The target is a PucR C-terminal helix-turn-helix domain-containing protein from Streptomyces, of which the sequence used here may be a single domain. Its binding site is a largely helical, hydrophobic surface bordered by charged side chains, and the binder is a helical miniprotein of 67 residues. All structures and binding outcomes described here come from computational prediction, not experiment.

Target sequence: MPHTTPPIPGEGSAPATLERLLAAVPADVRAVFSARTLRPLLPEHDRTGTLLHTLETFLHHDASWSRTAAALHLHVNTVRYRIHRIEHLTGRDLTRLSHRLDLRAALLCRAGAGEGAA

Starting binder: MSARERRLRRLERILEAGLEYFPNEGLLRGFARIVFAFYEASKDPAAREYLYRAYRRVEEKIRILAQ

Structure prediction before any mutation:
């Protein structure tokens, strides 16, 4: 008899609800929020975009250092170093769900701004 | 209905959805941070007043869940 393990409610379902909430916020408010939150990772402060790309990959892989390292073709120690730099520069602790949610929201606001050239 | 009123009603629906959907303390704390950041980013006085009150309501729910 096959057993389907029910998904754990929580972090996995939060991004869809967050996207819906963010879509209802005025574009200028989203842009300010995104820019302030991600400022030290943006090209004017990180020319290569390396930390921003690392953050995006890390959050995509549910804060897994090993999956992030594999996806970026890096040693896990390099990922750890970059995550610690991101934490220092943004003032966030990426072991905390509330801080990860806040950064996810900023990334979603930035991506939506790039798509809506209006 | 005015453009301001439409924005405020949309924000109200966002708040209600967030308060009902985020029963986990960690998610509510993340939502509170986002709502407060939107308050800081808004220039419209009516929206700022509403967002601040919304922030206070989210903080109260967090307090209740933390017992």
């Amino acid at each position: 008899m096959p057993h389907t393990t029910p998904p754990i409610p929580g972090e996995g379902s939060a991004p869809a609800t967050l996207e819906r909430l963010l879509a209802a916020v005025p574009a200028d408010v989203r842009a300010v929020f995104s820019a302030r939150t991600l400022r030290p990772l943006l090209p004017e402060h990180d020319r290569t975009g390396t930390l921003l790309h690392t953050l995006e990959t890390f959050l995509h892989h549910d804060a897994s250092w090993s999956r992030t390292a594999a996806a970026l073709h890096l040693h896990v120690n390099t990922v750890r170093y970059r995550i610690h730099r991101i934490e220092h520069l943004t003032g966030r602790d990426l072991t905390r769900l509330s801080h990860r949610l806040d950064l996810r929201a900023a990334l979603l606001c930035r991506a939506g701004a790039g798509e809506g050239a209006a | 209905m005015s453009a301001r009123e439409r924005r405020l009603r949309r924000l109200e629906r966002i708040l209600e959805a967030g308060l009902e959907y985020f029963p986990n303390e960690g998610l509510l704390r993340g939502f509170a941070r986002i709502v407060f950041a939107f308050y800081e980013a808004s220039k419209d006085p009516a929206a700022r007043e509403y967002l601040y009150r919304a922030y206070r309501r989210v903080e109260e729910k967090i307090r209740i869940l933390a017992q």

At the start, the binder's second helix lays I34 against target L101, D102 and A105, and F38 against target L22, V25, V29 and F33, while binder R33 forms a salt bridge with target D102. Each design is made from, and compared with, the best so far, called the incumbent. Changes always refer to binder residues.

The predicted interface with the target after L27K+I34M is plausibly less stable. The model cannot place this variant reliably. Both positions lie in the second helix, where L27 had rested against target A14 and L97. A charge on that nonpolar patch could be costly, as could a flexible methionine in place of the branched I34, but the two effects cannot be separated.

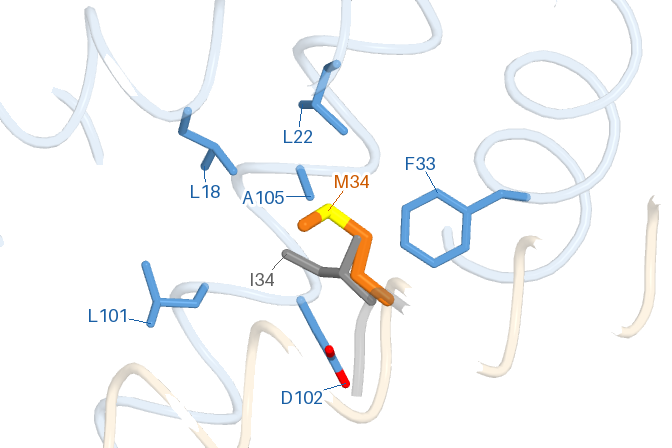
I34M near target L101, D102 and A105, with the old side chain gray, the new one orange and target residues blue, as in all close-ups. In every panel, a dashed line is a polar contact in that particular model; the text counts only contacts that most of the models share.

Per the model, Y21E probably enhances recognition of the target. The tyrosine, in the first helix, leans on target T17, whereas the glutamate only grazes it. The contacts do not explain the gain, although an acid may suit the neighborhood of target R20. This design becomes the incumbent.

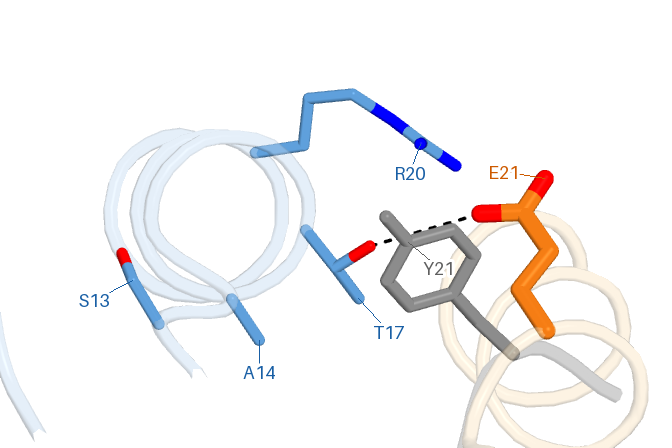
Y21E with target S13, A14, T17 and R20.

With R7L+R33L in place, predicted binding falls sharply. No dependable bound arrangement emerges. In the incumbent, R7 of the first helix lies along target A24, V25 and P26, and R33 meets target S98 and H99 while pairing with D102. Leucine has neither arginine's reach nor its charge, so the lost salt bridge is a likely cause, though R7L may contribute.

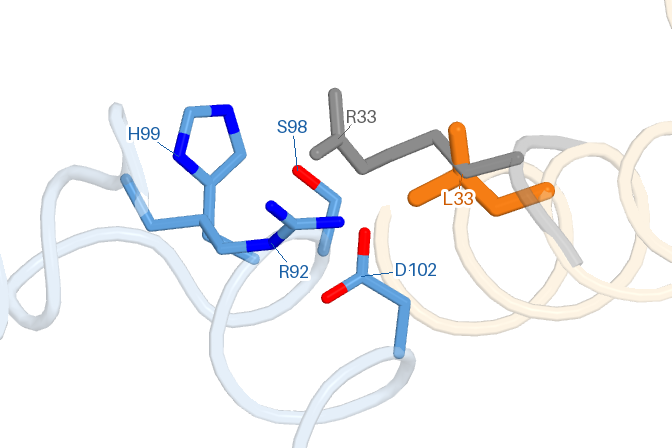
R33L, laid onto the earlier design's pose, with target R92, S98, H99 and D102.

Binding-wise, the G26E+S42A+R56H variant is predicted to be improved. Where glycine in the second helix scarcely reached the target, E26 forms a salt bridge with target R96, rests against L97 and hydrogen-bonds to S98, including its backbone. Loop position 42 still only brushes target V29, and position 56 in the third helix makes no lasting contact. E26 is the likeliest contributor, but it is not isolated, and all three changes are carried forward.

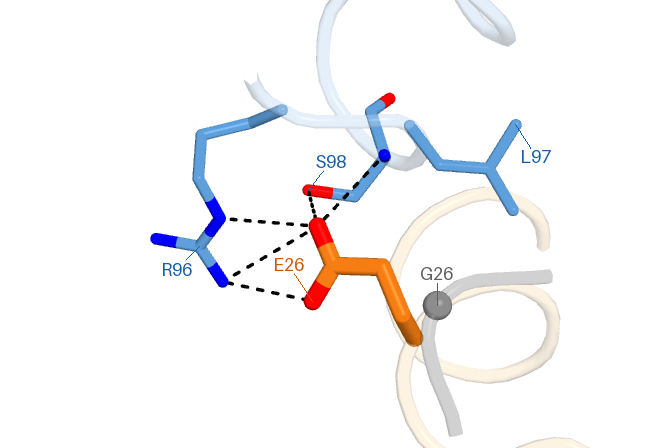
G26E with target R96, L97 and S98.

The modelled interface after F31E+R33Q+E40Y is plausibly much less stable. The variant finds no convincing position on the target. All three changes fall in the second helix: F31E puts a charge where a ring met target T17, L18 and L101, R33Q removes the charge that paired with target D102, and E40Y adds bulk beside target R36. Either of the first two could account for the loss.

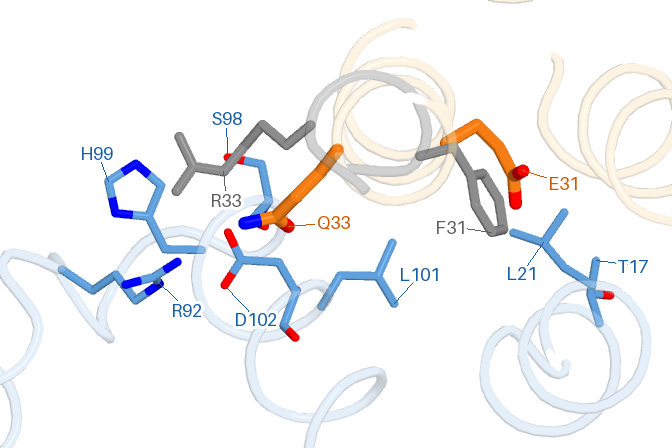
R33Q and F31E, laid onto the earlier design's pose, with target T17, L21, R92, S98, H99, L101 and D102.

Per the model, A54I probably impairs recognition of the target. Neither residue at this third-helix position keeps a contact with the target, so the interface offers no explanation. The larger, β-branched side chain may disturb the binder's own fold.

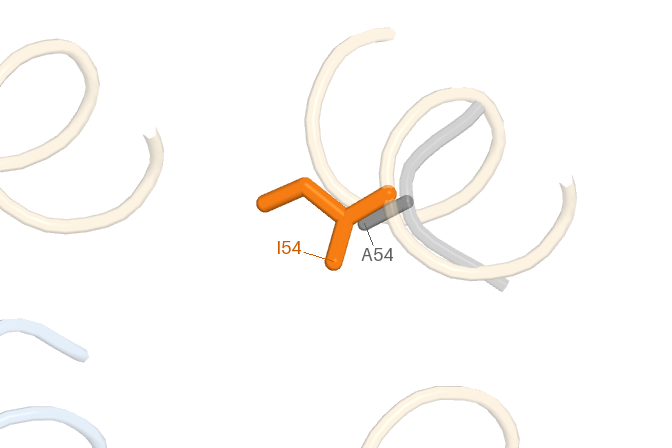
A54I, with no target residue close enough to be drawn.

With I34F+F38Y in place, computed binding falls steeply. The model no longer settles on a complex. Both changes enlarge side chains at the hydrophobic center, where I34 now reaches target F33 as well as L101, D102 and A105. Crowding or a buried hydroxyl could be responsible.

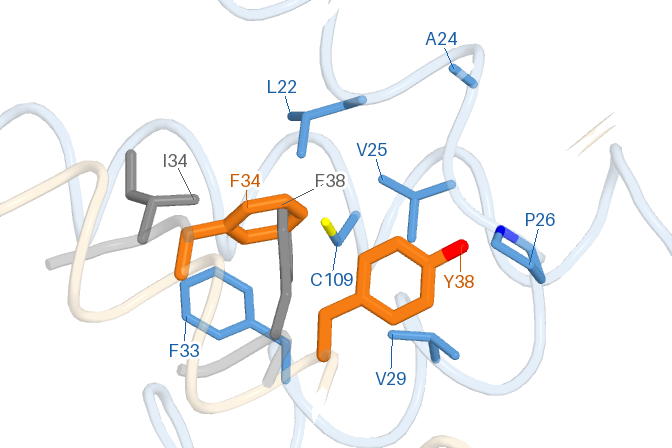
I34F and F38Y with target L22, A24, V25, P26, V29, F33 and C109.

Binding-wise, the variant with F38Y alone is predicted to be severely impaired. It too lacks a reliable bound position, so this change is sufficient for a loss like the previous one. Tyrosine differs from phenylalanine only by a hydroxyl, and the pocket of target L22, V25, V29 and F33 presumably offers it neither room nor a hydrogen-bonding partner.

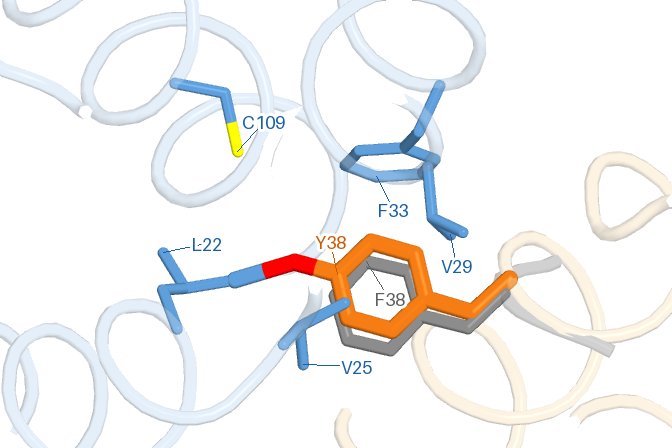
F38Y with target L22, V25, V29, F33 and C109.

The predicted interface after L27M is plausibly about as stable as before. Methionine keeps the contact with target L97 and trades A14 for L101, while binder F31 loses its hold on target L18 and L101. The exchange appears to redistribute hydrophobic contact without improving it, and the incumbent stands.

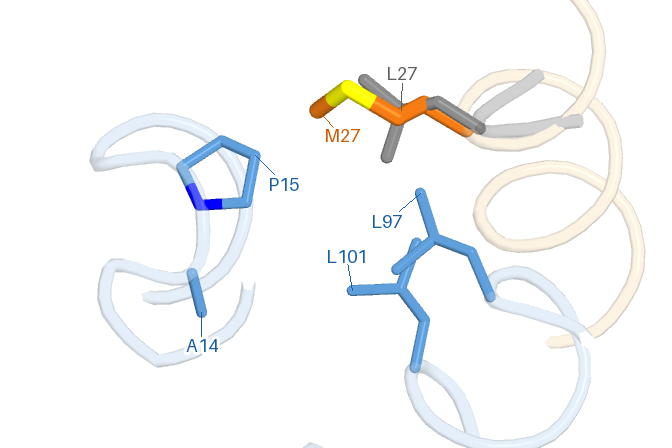
L27M with target A14, P15, L97 and L101.

Per the model, R10K+A37G probably enhances recognition of the target. Position 10, in the first helix, has no persistent target contact in either design. Removing the methyl group at position 37 loosens its contact with target F33, but binder A41 now meets that ring and binder R33 lies against target D102, although binder F31 leaves target L101. Glycine may let the second helix settle differently, but the credit cannot be divided. Both changes are kept.

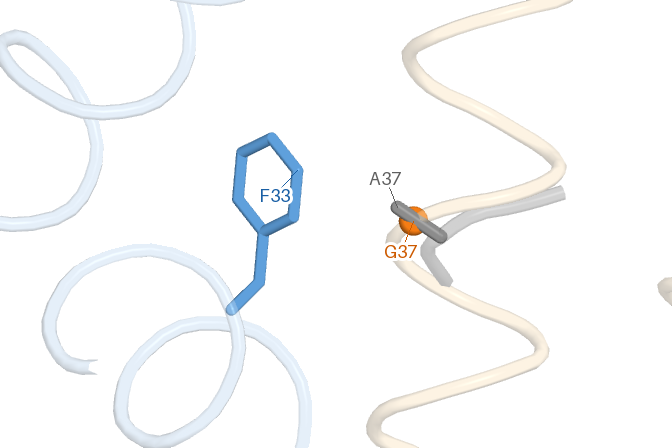
A37G with target F33.

With E26R+I34L in place, predicted binding drops a long way. Arginine at position 26 would be expected to repel target R96, and both the salt bridge and the hydrogen bonds to L97 and S98 disappear. L34 keeps target A105 and gains F33 but gives up L101 and D102, while binder R33 loses its close fit to target H99 and D102. Both changes thus seem to loosen the same side of the site.

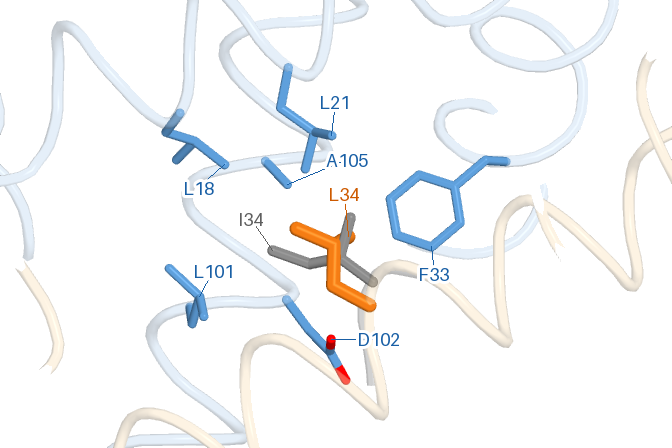
I34L with target L18, L21, F33, L101, D102 and A105.

Binding-wise, the A42E variant is improved in the prediction. The longer loop side chain lies against target V29, which alanine hardly reached. Elsewhere, binder R4 gains a contact with target P26 and a salt bridge with D28, and binder F31 meets target L21, while binder L11 and F38 lose contacts with target A24 and L21, respectively. The benefit may therefore be partly indirect. This is the new incumbent.

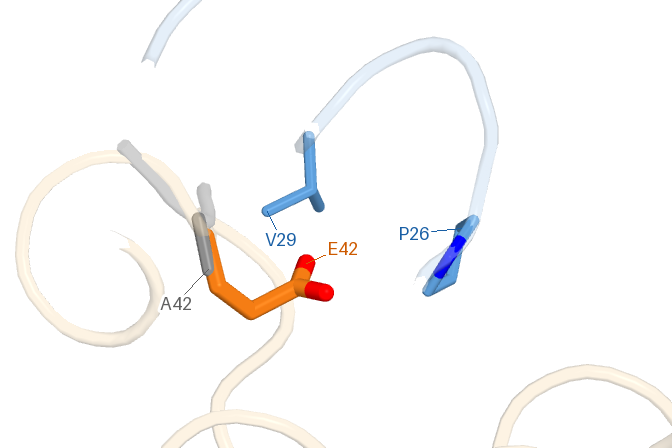
A42E with target P26 and V29.

The modelled interface after E26G+E42S is plausibly less stable. Restoring these starting residues removes the bonds to target R96 and S98 and most of the contact with target V29. The result agrees with the earlier gains, without showing what each glutamate is worth.

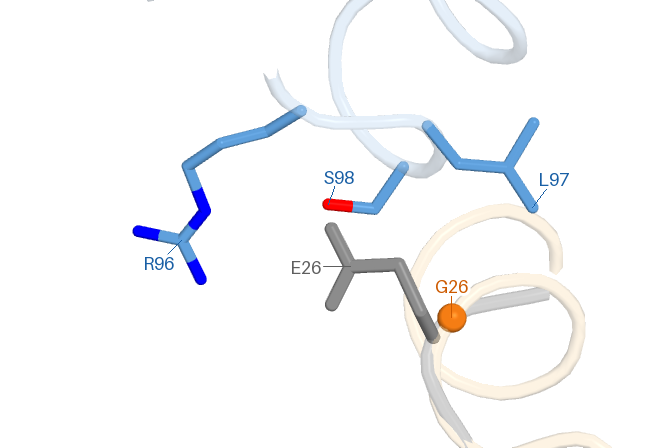
E26G with target R96, L97 and S98.

Per the model, F22L+L27F+E42R probably impairs recognition of the target. In the loop after the first helix, F22 covers target S13, A14 and T17, but leucine retains only A14. F27 exchanges target E11 for L101, and R42 still lies against target V29. Binder E21 gains a salt bridge with target R20, while binder R4 loses target P26 and D28. Contact with V29 is evidently no guarantee, though no single change can be blamed.

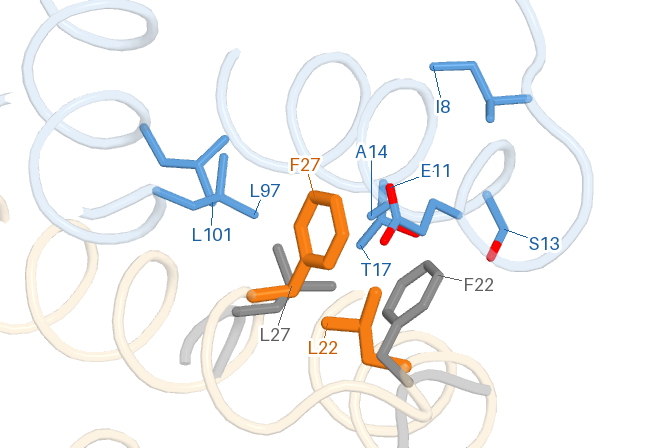
L27F and F22L with target I8, E11, S13, A14, T17, L97 and L101.

With E12Q+I14G+N24L in place, computed binding falls substantially. Position 12 stays clear of the target, and L24 in the loop merely skims target P6. I14G is the leading suspect, since it strips away a side chain that rested on target R20 and L21, and glycine can weaken a helix. Other first-helix contacts go too, those of binder L11 with target L21 and binder R4 with target P26 and D28.

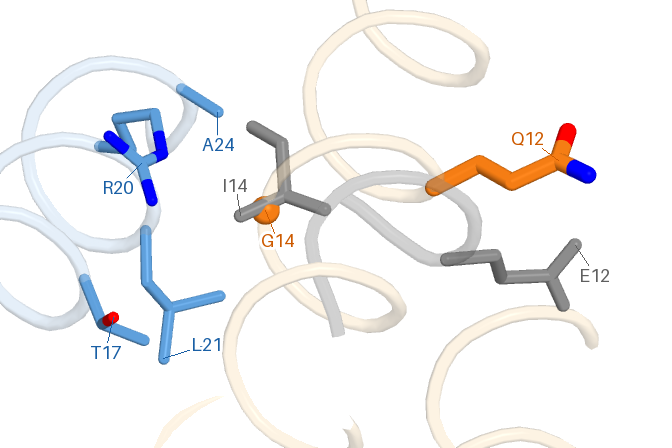
I14G and E12Q with target T17, R20, L21 and A24.

Binding-wise, the S2T+F31L variant is predicted to be improved. Position 2 makes no lasting target contact. F31 had pressed against target T17, L18, L21 and L101, whereas leucine touches only the last two, and lightly. Binder E21 now hydrogen-bonds to the target backbone at A16 and T17 and to the T17 side chain, although binder F22 leaves target A14. A smaller but still nonpolar residue may allow this approach, though its effect is not isolated. Both changes pass into the incumbent.

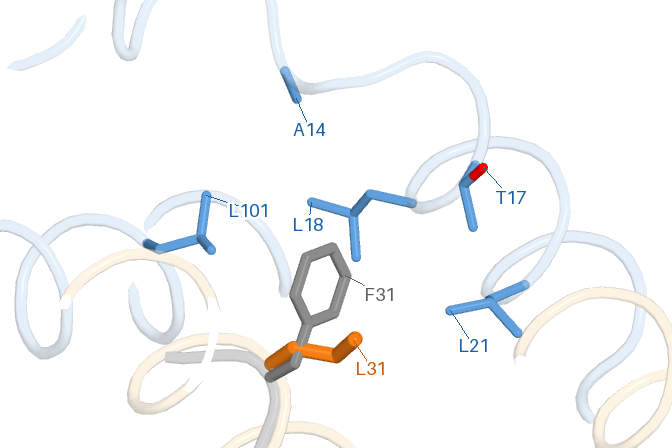
F31L with target A14, T17, L18, L21 and L101.

The predicted interface after I14G+L15F+L27E is plausibly less stable. G14 abandons target R20 and L21, while its first-helix neighbor F15 meets L21 more fully than leucine did. E27 sets a charge against the nonpolar target L97 and L101. Binder E21 also exchanges its backbone hydrogen bonds for a salt bridge with target R20. Any of the three changes could contribute.

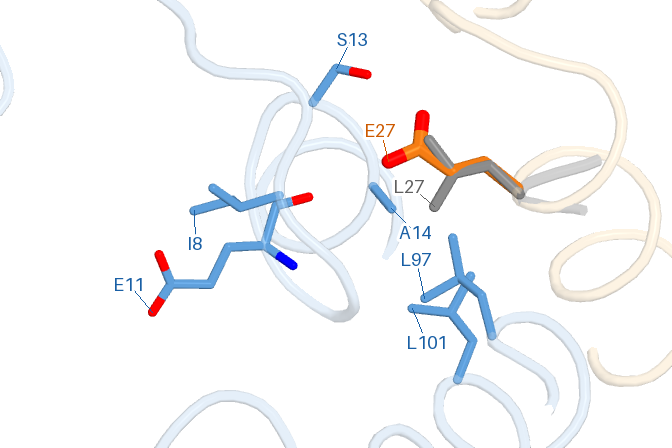
L27E with target I8, E11, S13, A14, L97 and L101.

Per the model, L15F by itself probably impairs recognition of the target. The ring again improves contact with target L21, and binder L11 reaches target A24. However, binder R4 loses target P26 and D28, and binder R7 loses its hydrogen bond to the target backbone at A23. The added bulk appears to shift the first helix, at a cost greater than the local gain.

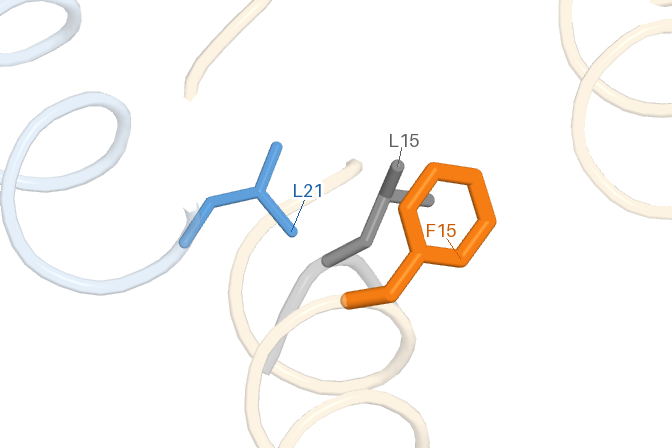
L15F with target L21.

With E12K+L15F+L27E in place, predicted binding falls. K12 makes no sustained target contact, F15 lies against target L21, and E27 leaves target L97 for L101 and a hydrogen bond to S13. The first helix loosens again, as binder R7 loses hydrogen bonds to the target backbone at A24 and V25 and binder L8 parts from target P26. Since L15F is unfavorable alone, the other changes cannot be judged.

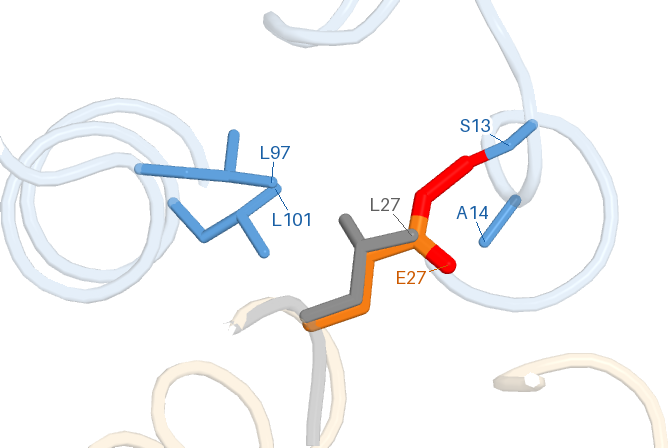
L27E with target S13, A14, L97 and L101.

The best design overall is therefore the one produced by S2T+F31L. Relative to the start it carries S2T+R10K+Y21E+G26E+F31L+A37G+S42E+R56H, and it is predicted to bind far better, with a confidently modelled interface.

Final binder: MTARERRLRKLERILEAGLEEFPNEELLRGLARIVFGFYEAEKDPAAREYLYRAYHRVEEKIRILAQ

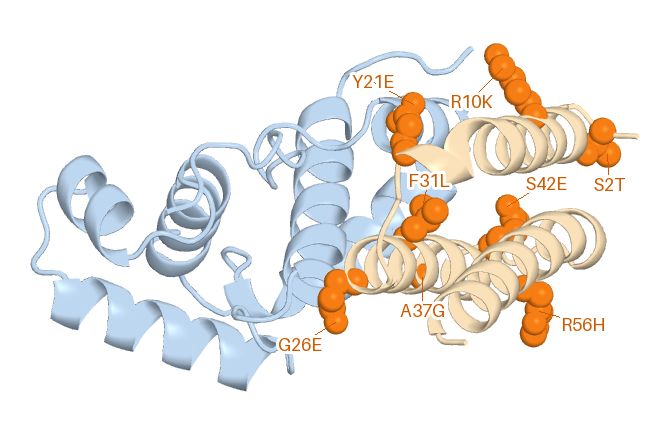
The whole final complex, with the target pale blue, the binder pale orange and side chains that differ from the start as orange spheres.

For this target, the predictions favor a closely fitted hydrophobic center on the binder's second helix. The clearest requirement is phenylalanine at position 38, among target L22, V25, V29, F33 and C109. Isoleucine at 34 and arginine at 33, paired with target D102, also appear important, since every design replacing either fares worse, though always with other changes present. Position 27 accepts leucine or methionine against target L97, and the best design has leucine at 31 and glycine at 37.

Around this center, the predictions favor glutamate at binder position 21 beside target A16 and T17, at 26 beside target R96 and S98, and at 42 against target V29. The first helix contributes I14 against target R20 and L21, R7 bonded to the target backbone, and R4 paired with target D28. They disfavor a hydroxyl at 38, phenylalanine at 15 and isoleucine at 54, and, less certainly, charges at 27 or 31, a positive charge at 26 and glycine at 14.